The target is a putative response regulator receiver domain protein from Actinoplanes missouriensis.

Target sequence: MLVVEDDVTMAETIRDGLALQCFTVDLRHDGAAGLSAASGDAYDVIVLDIMLPRIDGREVCRQLRERNVRTPILMLSATSPEDVTGDVLALGADDFLGKPFSFPVLVARLRALSQE

Starting minibinder sequence: PSKEEFIKQARAFLEEVMPKGTADNYKEMYQRALEIFKNLPVPAQELKDFYKVYPNSPDQVLMGIRLTLIQKIQQLERELAQ

In silico complex, binder last:
Amino acid sequence: MLVVEDDVTMAETIRDGLALQCFTVDLRHDGAAGLSAASGDAYDVIVLDIMLPRIDGREVCRQLRERNVRTPILMLSATSPEDVTGDVLALGADDFLGKPFSFPVLVARLRALSQE
Amino acid sequence: PSKEEFIKQARAFLEEVMPKGTADNYKEMYQRALEIFKNLPVPAQELKDFYKVYPNSPDQVLMGIRLTLIQKIQQLERELAQ
């Protein structure tokens, strides 16, 4: 899977936790790098933070769907602002999870997405 | 403690203490992390809920502690930037 998160410590912590759950994880730390990696169609699921430098995660999701990349996308959002929830699903994201999130919930959501 | 004081304490724990976590001390690390969250019931409960899922996995517990600290730090940093 691909994880796109600009906070390196957060990204590495997520990767380490998912590796313990038997996922193989690649990291990217900005929207342009995430978009490039995900366009290669090498991944079974993408975890995509909304708040990314240069190209934010909503724009990455929109461009991937315009390019017909059908890889399942779970968006990470700093919730409380309700303005992002409906918009990410309309952009073609398959699920979203608010920060702070439960790691067991993240694992369950990723497993569900990979079974579809 | 102020938001700034919590961030300093949590980052010091994350950077200086958590790398010393092992299979022999991970339960002690869990208890120390709960003390960091003693006045913050939501992240304390999130960490307790995490521990219930993985109570016998040292690496998973140590990761859960790091994740809970990092997410609270990010939340507070966003609040201070507003």

Every structure and every effect on binding described here is a computational prediction, not a measurement.

The first variant applies L14H/D59N to the starting binder. L14, in helix 1, grazes target T9, while D59, in helix 4, rests on target L20. On this prediction, the pair would make binding much weaker. H14 brushes target T9 and T13, and N59 stays on L20, but binder F50, Y54 and Q60 each lose a contact. The cause could be the lost charge at 59 or the polar ring at 14.

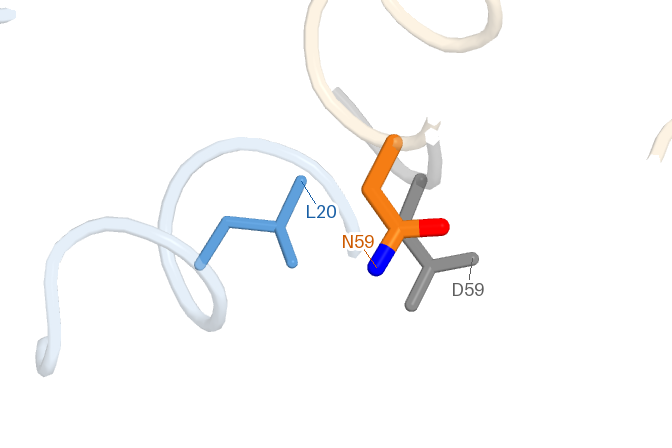
D59N beside target L20, with the old side chain in gray, the new one in orange and the target in blue. These views use one predicted model apiece and draw its polar contacts as dashes; a bond that most other predictions lack is treated as absent in the text.

In F50V/I70F/Q71N, the original F50, in helix 3, lies against target F103 and P104. In helix 4, I70 covers target T9, M10 and T13, and Q71 meets M10, P100 and F101, hydrogen-bonding to the F101 backbone. Introducing all three gives a predicted decline in binding. V50 hardly reaches its partners, F70 shifts from T13 toward target D7, and N71 loses the hydrogen bond, probably because it is one methylene shorter.

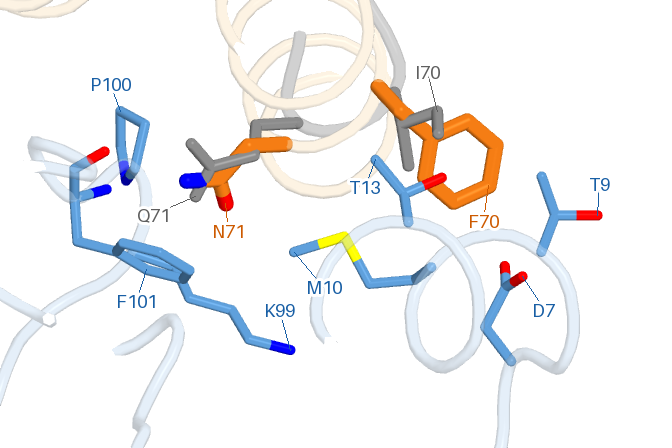
Q71N and I70F with target D7, T9, M10, T13 and F101.

F50E/Q60L/L67M replaces the same phenylalanine and two helix 4 residues: Q60, which touches target L20 and hydrogen-bonds to Q21, and L67, which sits on target T13, F101 and F103. Predicted affinity falls below that of the current lead, still the starting design. E50 retains only P104, L60 moves to F103, and M67 exchanges F103 for target M10 and I14. A carboxylate plausibly suits the nonpolar patch poorly, though the lost hydrogen bond may also matter.

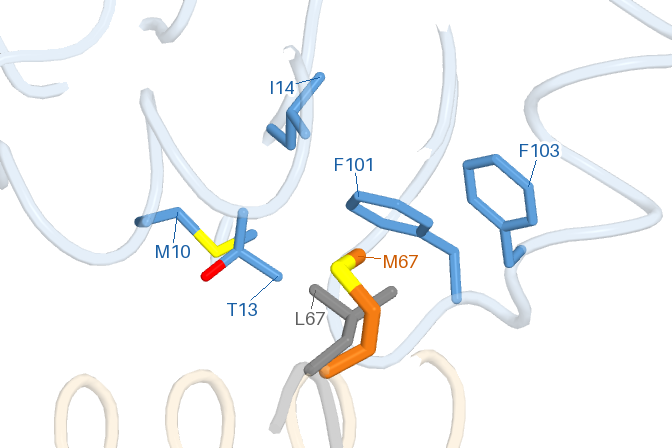
L67M among target M10, T13, I14, F101 and F103.

R66N/L67W/R78L alters helix 4 at R66, which forms a salt bridge with target D16, at the central L67, and at R78, which contacts target A78. By the calculation, binding would be much weaker. N66 trades the bridge for contact with target T13, while W67 adds target M10 and L78 keeps A78. The bulky indole may disturb its neighbours, since binder Q71 no longer packs against target F101, and binder E77 now lies near the like-charged target D7.

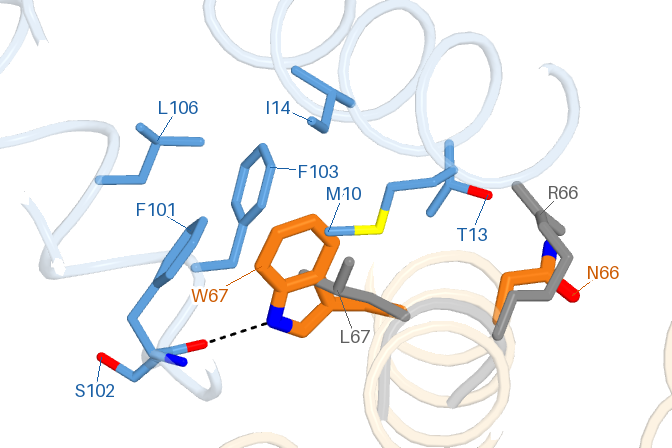
L67W and R66N near target M10, T13, F101 and F103.

Y54S/Q60Y/L67V changes the loop residue Y54, which leans on target Q21, together with Q60, bonded to that same glutamine, and L67 on the target's phenylalanines. With these in place, predicted binding drops sharply. The binder cannot be placed reliably, so new contacts are unknown. Shrinking two packing residues while enlarging a third may spoil the fit.

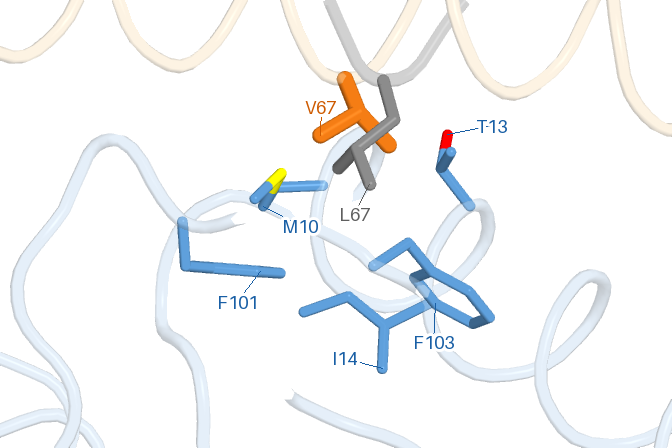
L67V with target M10, T13, I14, F101 and F103.

R66N/I70L replaces the arginine paired with target D16 and the isoleucine over target T9, M10 and T13. The computed affinity marks a decline from the current lead. N66 only skims T13. L70 keeps all three partners, yet binder Q74 switches its hydrogen bond from target D7 to K99. Either the missing bridge or this rearrangement could be responsible.

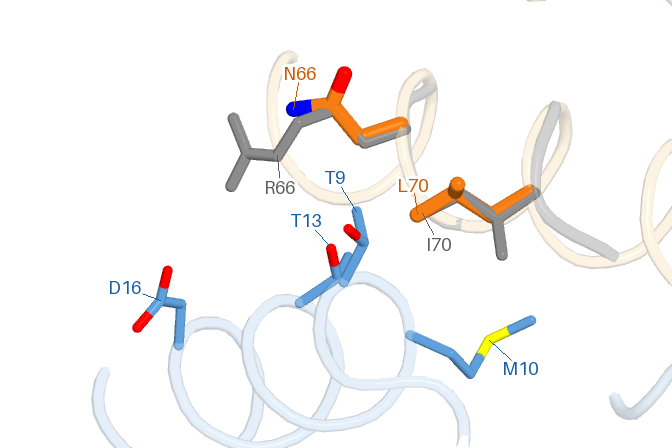
I70L and R66N beside target T9, M10, T13 and D16.

L67I/I70R substitutes two residues a helical turn apart, both touching target T13, with L67 also on F101 and F103. On this prediction, they would weaken binding greatly. I67 loses F101, R70 loses T13, and binder M63 leaves F103. Branching close to the backbone may restrict the reach of position 67, while arginine brings a charge next to the nonpolar target M10.

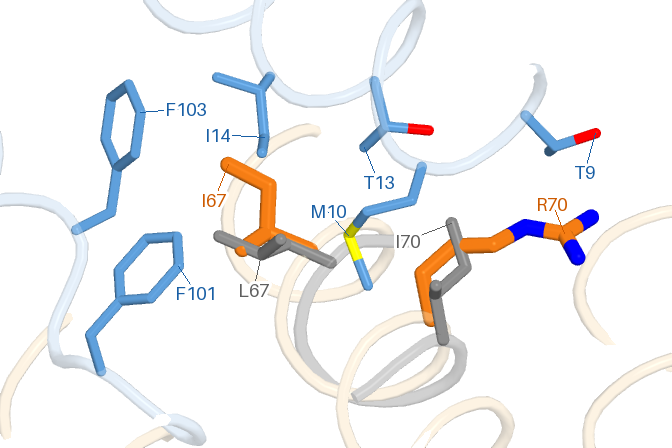
L67I and I70R with target T9, M10, T13, F101 and F103.

L14A/I70L changes the leucine at the fringe of target T9 and the isoleucine spanning T9, M10 and T13. Making both substitutions brings a predicted loss of binding. A14 has no lasting contact, L70 gives up T13, and binder Q74 again loses its bond to target D7. That loss accompanies both I70L variants, suggesting that isoleucine's shape helps seat this part of the helix.

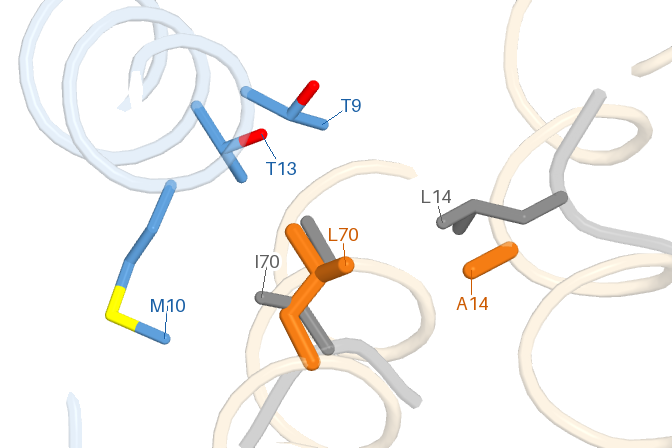
I70L and L14A near target T9, M10 and T13.

V53Y/D59V involves V53, in helix 3 against target P104, and D59 on target L20. Expected affinity lies far below that of the current lead. Y53, perhaps too large for the site, makes no stable contact, while V59 remains on L20. Both variants lacking D59 fare badly, which hints at a role for its charge, but neither isolates it.

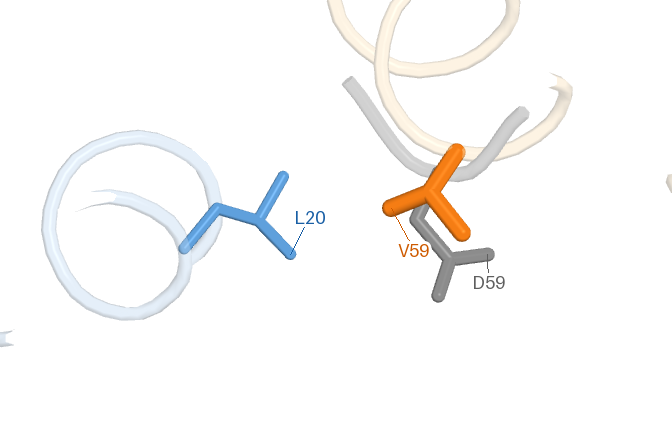
D59V next to target L20.

V53K/Q71M again replaces the valine on target P104, along with the glutamine bonded to the target F101 backbone. The model indicates that binding would be much weaker. K53 still touches P104 and M71 keeps the glutamine's packing partners, but methionine cannot supply the hydrogen bond. Binder L67 also loses F101. Together with the Q71N variant, this suggests that position 71 needs both length and a polar tip.

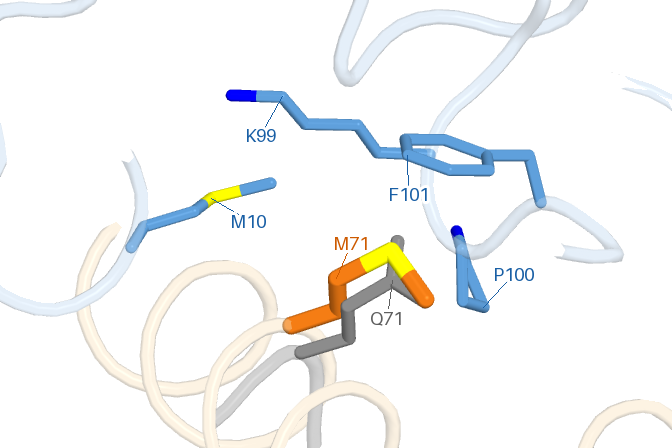
Q71M with target M10, K99, P100 and F101.

P19K/F50Y changes P19, a helix 1 residue with no persistent target contact, and F50, on target F103 and P104. Introducing the pair yields a predicted improvement in binding, and this variant becomes the current lead. Y50 preserves the aromatic packing. K19 does not engage the target, but binder L14 and M18 now settle on target T9, and binder R11 forms a salt bridge with target D7. Removing a proline may let helix 1 lie closer, although the tyrosine could also contribute.

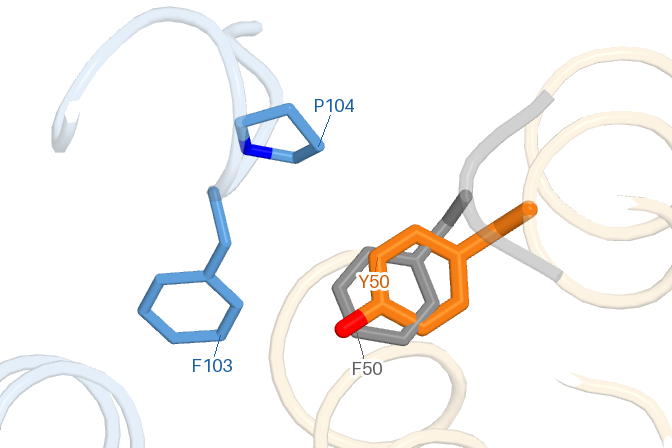
F50Y against target F103 and P104.

On this new background, E46D/R66Q shortens E46, in helix 3 and just touching target P100, and neutralizes R66, which lies on target T13 and pairs with D16. Predicted affinity is far lower than for the current lead. No dependable binding arrangement emerges, so the contacts cannot explain the result.

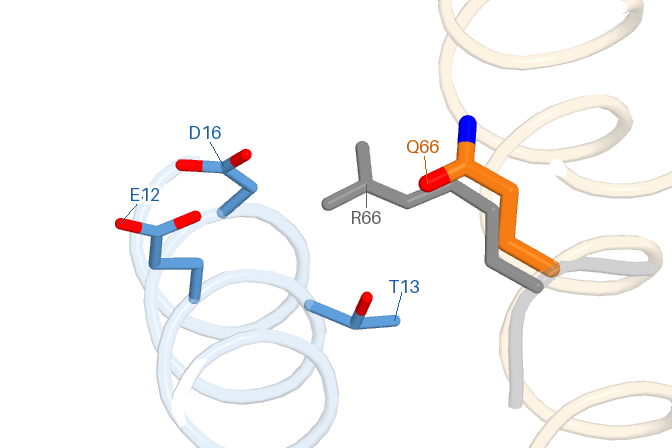
R66Q near target E12, T13 and D16.

M18K/R66N/L67Y replaces M18 on target T9, R66 at target D16, and L67, which now touches target M10, T13, F101, S102 and F103. On this prediction, the three would make binding much weaker. K18 just reaches target E12, and N66 forms no bridge. Y67 gains a hydrogen bond to the F101 backbone but loses M10 and S102. As with tryptophan, an aromatic ring may fit this site less well than leucine.

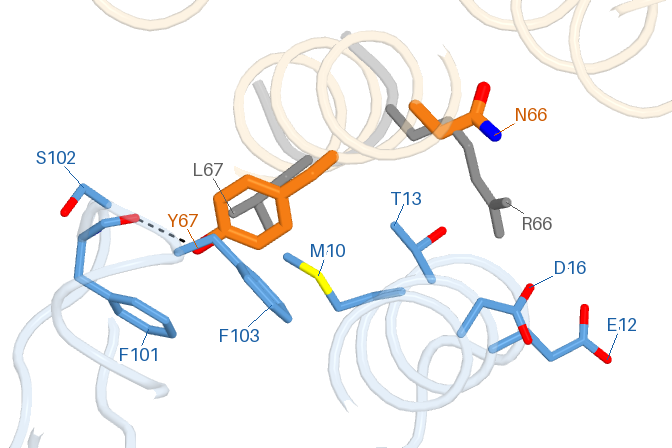
L67Y and R66N with target M10, T13, D16, F101 and F103.

M18K/M63F combines the same substitution beside target T9 with one at M63, in helix 4 against target D16, G17 and F103. The result is a predicted gain in binding, and both are carried into the new lead. K18 forms a salt bridge with target E12, while F63 covers target T13, G17, L20 and F103. Because glycine has no side chain, G17 probably leaves room for a flat ring between nonpolar neighbours. Either substitution could account for the gain.

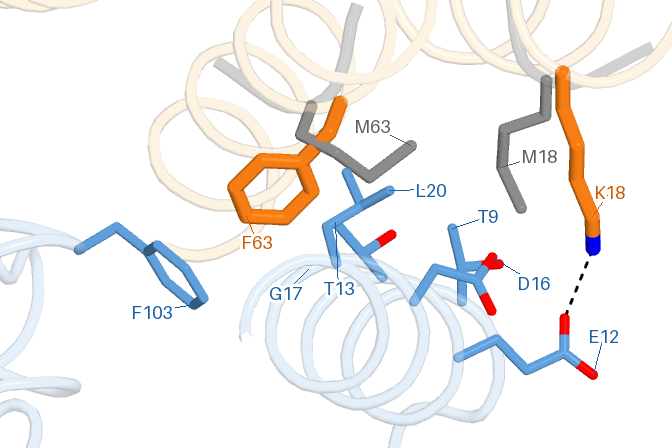
M63F and M18K with target E12, T13, G17, L20 and F103.

L40N/A44Y/G64L changes a loop residue, a helix 3 residue and a helix 4 residue, none in sustained contact with the target. Computed affinity improves on the current lead, and all three are kept. N40 and Y44 stay clear of the target, and L64 grazes target F103. Binder Y54 gains a hydrogen bond to target Q21 and L67 regains M10, while the R11 and K18 salt bridges disappear. Replacing a flexible glycine may steady helix 4, but the contacts alone do not settle the cause.

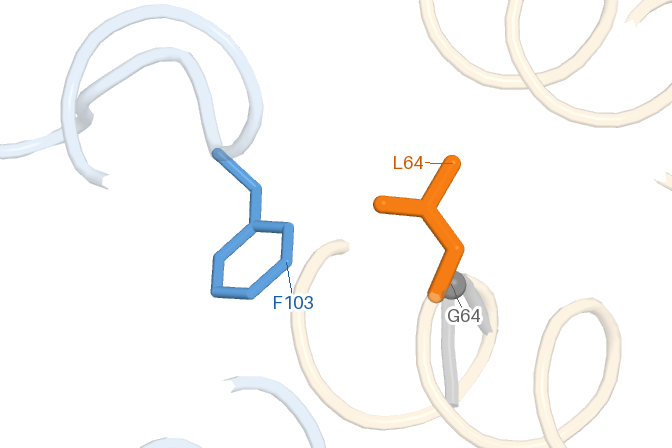
G64L beside target F103.

L14G/R66E removes the side chain that skims target T9 and reverses the charge paired with target D16. By this calculation, binding would be about the same, and the lead is unchanged. G14 makes no stable contact, E66 merely brushes target T13, and binder Y50 picks up target P104. The D16 bridge thus appears dispensable on this background, which cautions against blaming the earlier declines on R66 alone.

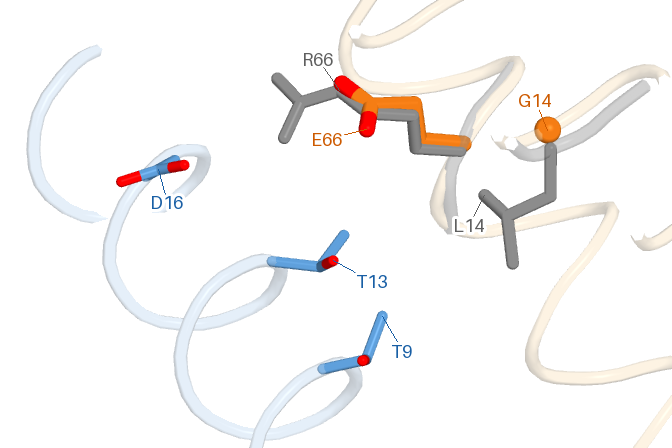
R66E and L14G near target T9, T13 and D16.

E46I/L64M/R66E joins that charge reversal at target D16 to changes at E46 and L64, which lightly touch target S102 and F103 respectively. Introducing the set produces a steep predicted decline in binding. I46 packs against target P100 and M64 against F103, while E66 has no steady partner. Binder Y50 loses F103, Y54 its bond to target Q21, and D59 its contact with L20. Since R66E was tolerated alongside L14G, the other two substitutions may be shifting the interface.

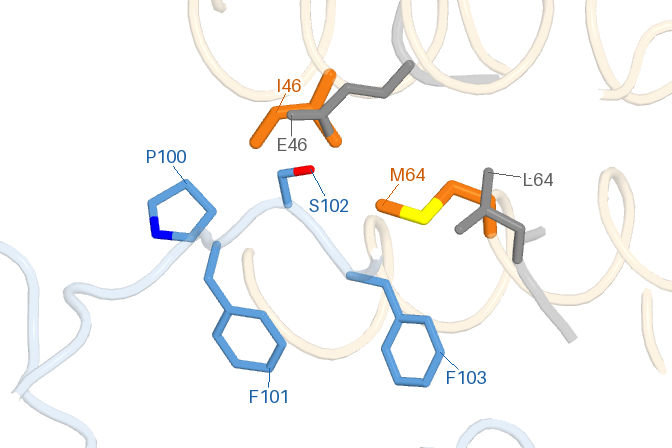
E46I and L64M with target P100, F101, S102 and F103.

Q31L/Q60N changes Q31, in helix 2 with no regular target contact, and Q60, which now rests only on target L20. Predicted affinity shows essentially no departure from the current lead, which is retained. L31 stays out of the interface, and N60 lightly touches target L20 and Q21. The packing of Q60 therefore seems to contribute little.

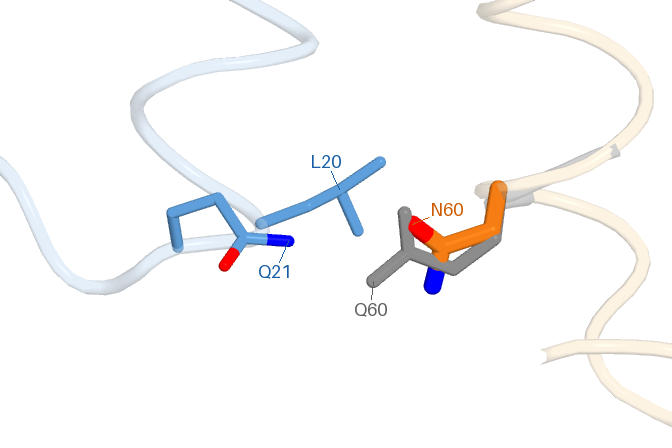
Q60N near target L20 and Q21.

The best design carries M18K/P19K/L40N/A44Y/F50Y/M63F/G64L. It has a confidently modelled interface and is predicted to bind far better than the starting design.

Final sequence: PSKEEFIKQARAFLEEVKKKGTADNYKEMYQRALEIFKNNPVPYQELKDYYKVYPNSPDQVLFLIRLTLIQKIQQLERELAQ

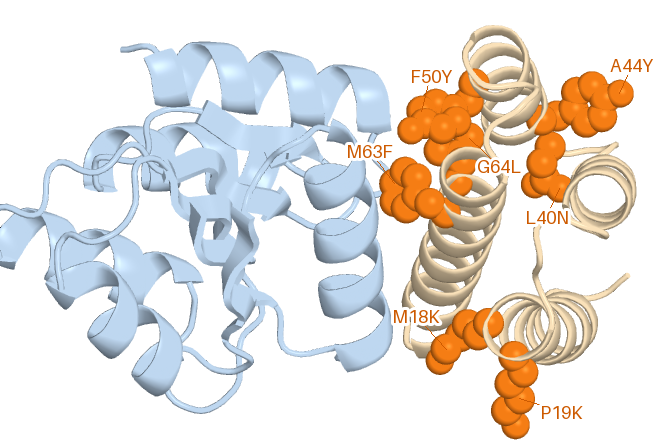
The final complex, with the target in pale blue, the binder in pale orange and the side chains that differ from the start as orange spheres.

For this target, the predictions favor a helix laid across the largely nonpolar surface of M10, T13, G17, L20, F101 and F103. On the binder, they favor phenylalanine at 63 over target G17, leucine at 67 against the target's phenylalanines, isoleucine at 70 on target T9 and M10, and glutamine at 71 to reach the F101 backbone. An aromatic residue at 50 covers target F103, while Y54 and Q74 hydrogen-bond to target Q21 and D7. R66 complements target D16, although that bridge appears negotiable, as do the side chains at 14 and 60. Replacing the helical proline at 19 and glycine at 64 also accompanies predicted gains.

The predictions disfavor small or charged residues at 50, bulky or charged ones at 53, and each replacement tried at 46, 59, 67, 70 and 71. Because every variant combines substitutions, these preferences are inferences, best supported where a result recurs, as it does at 67, 70 and 71.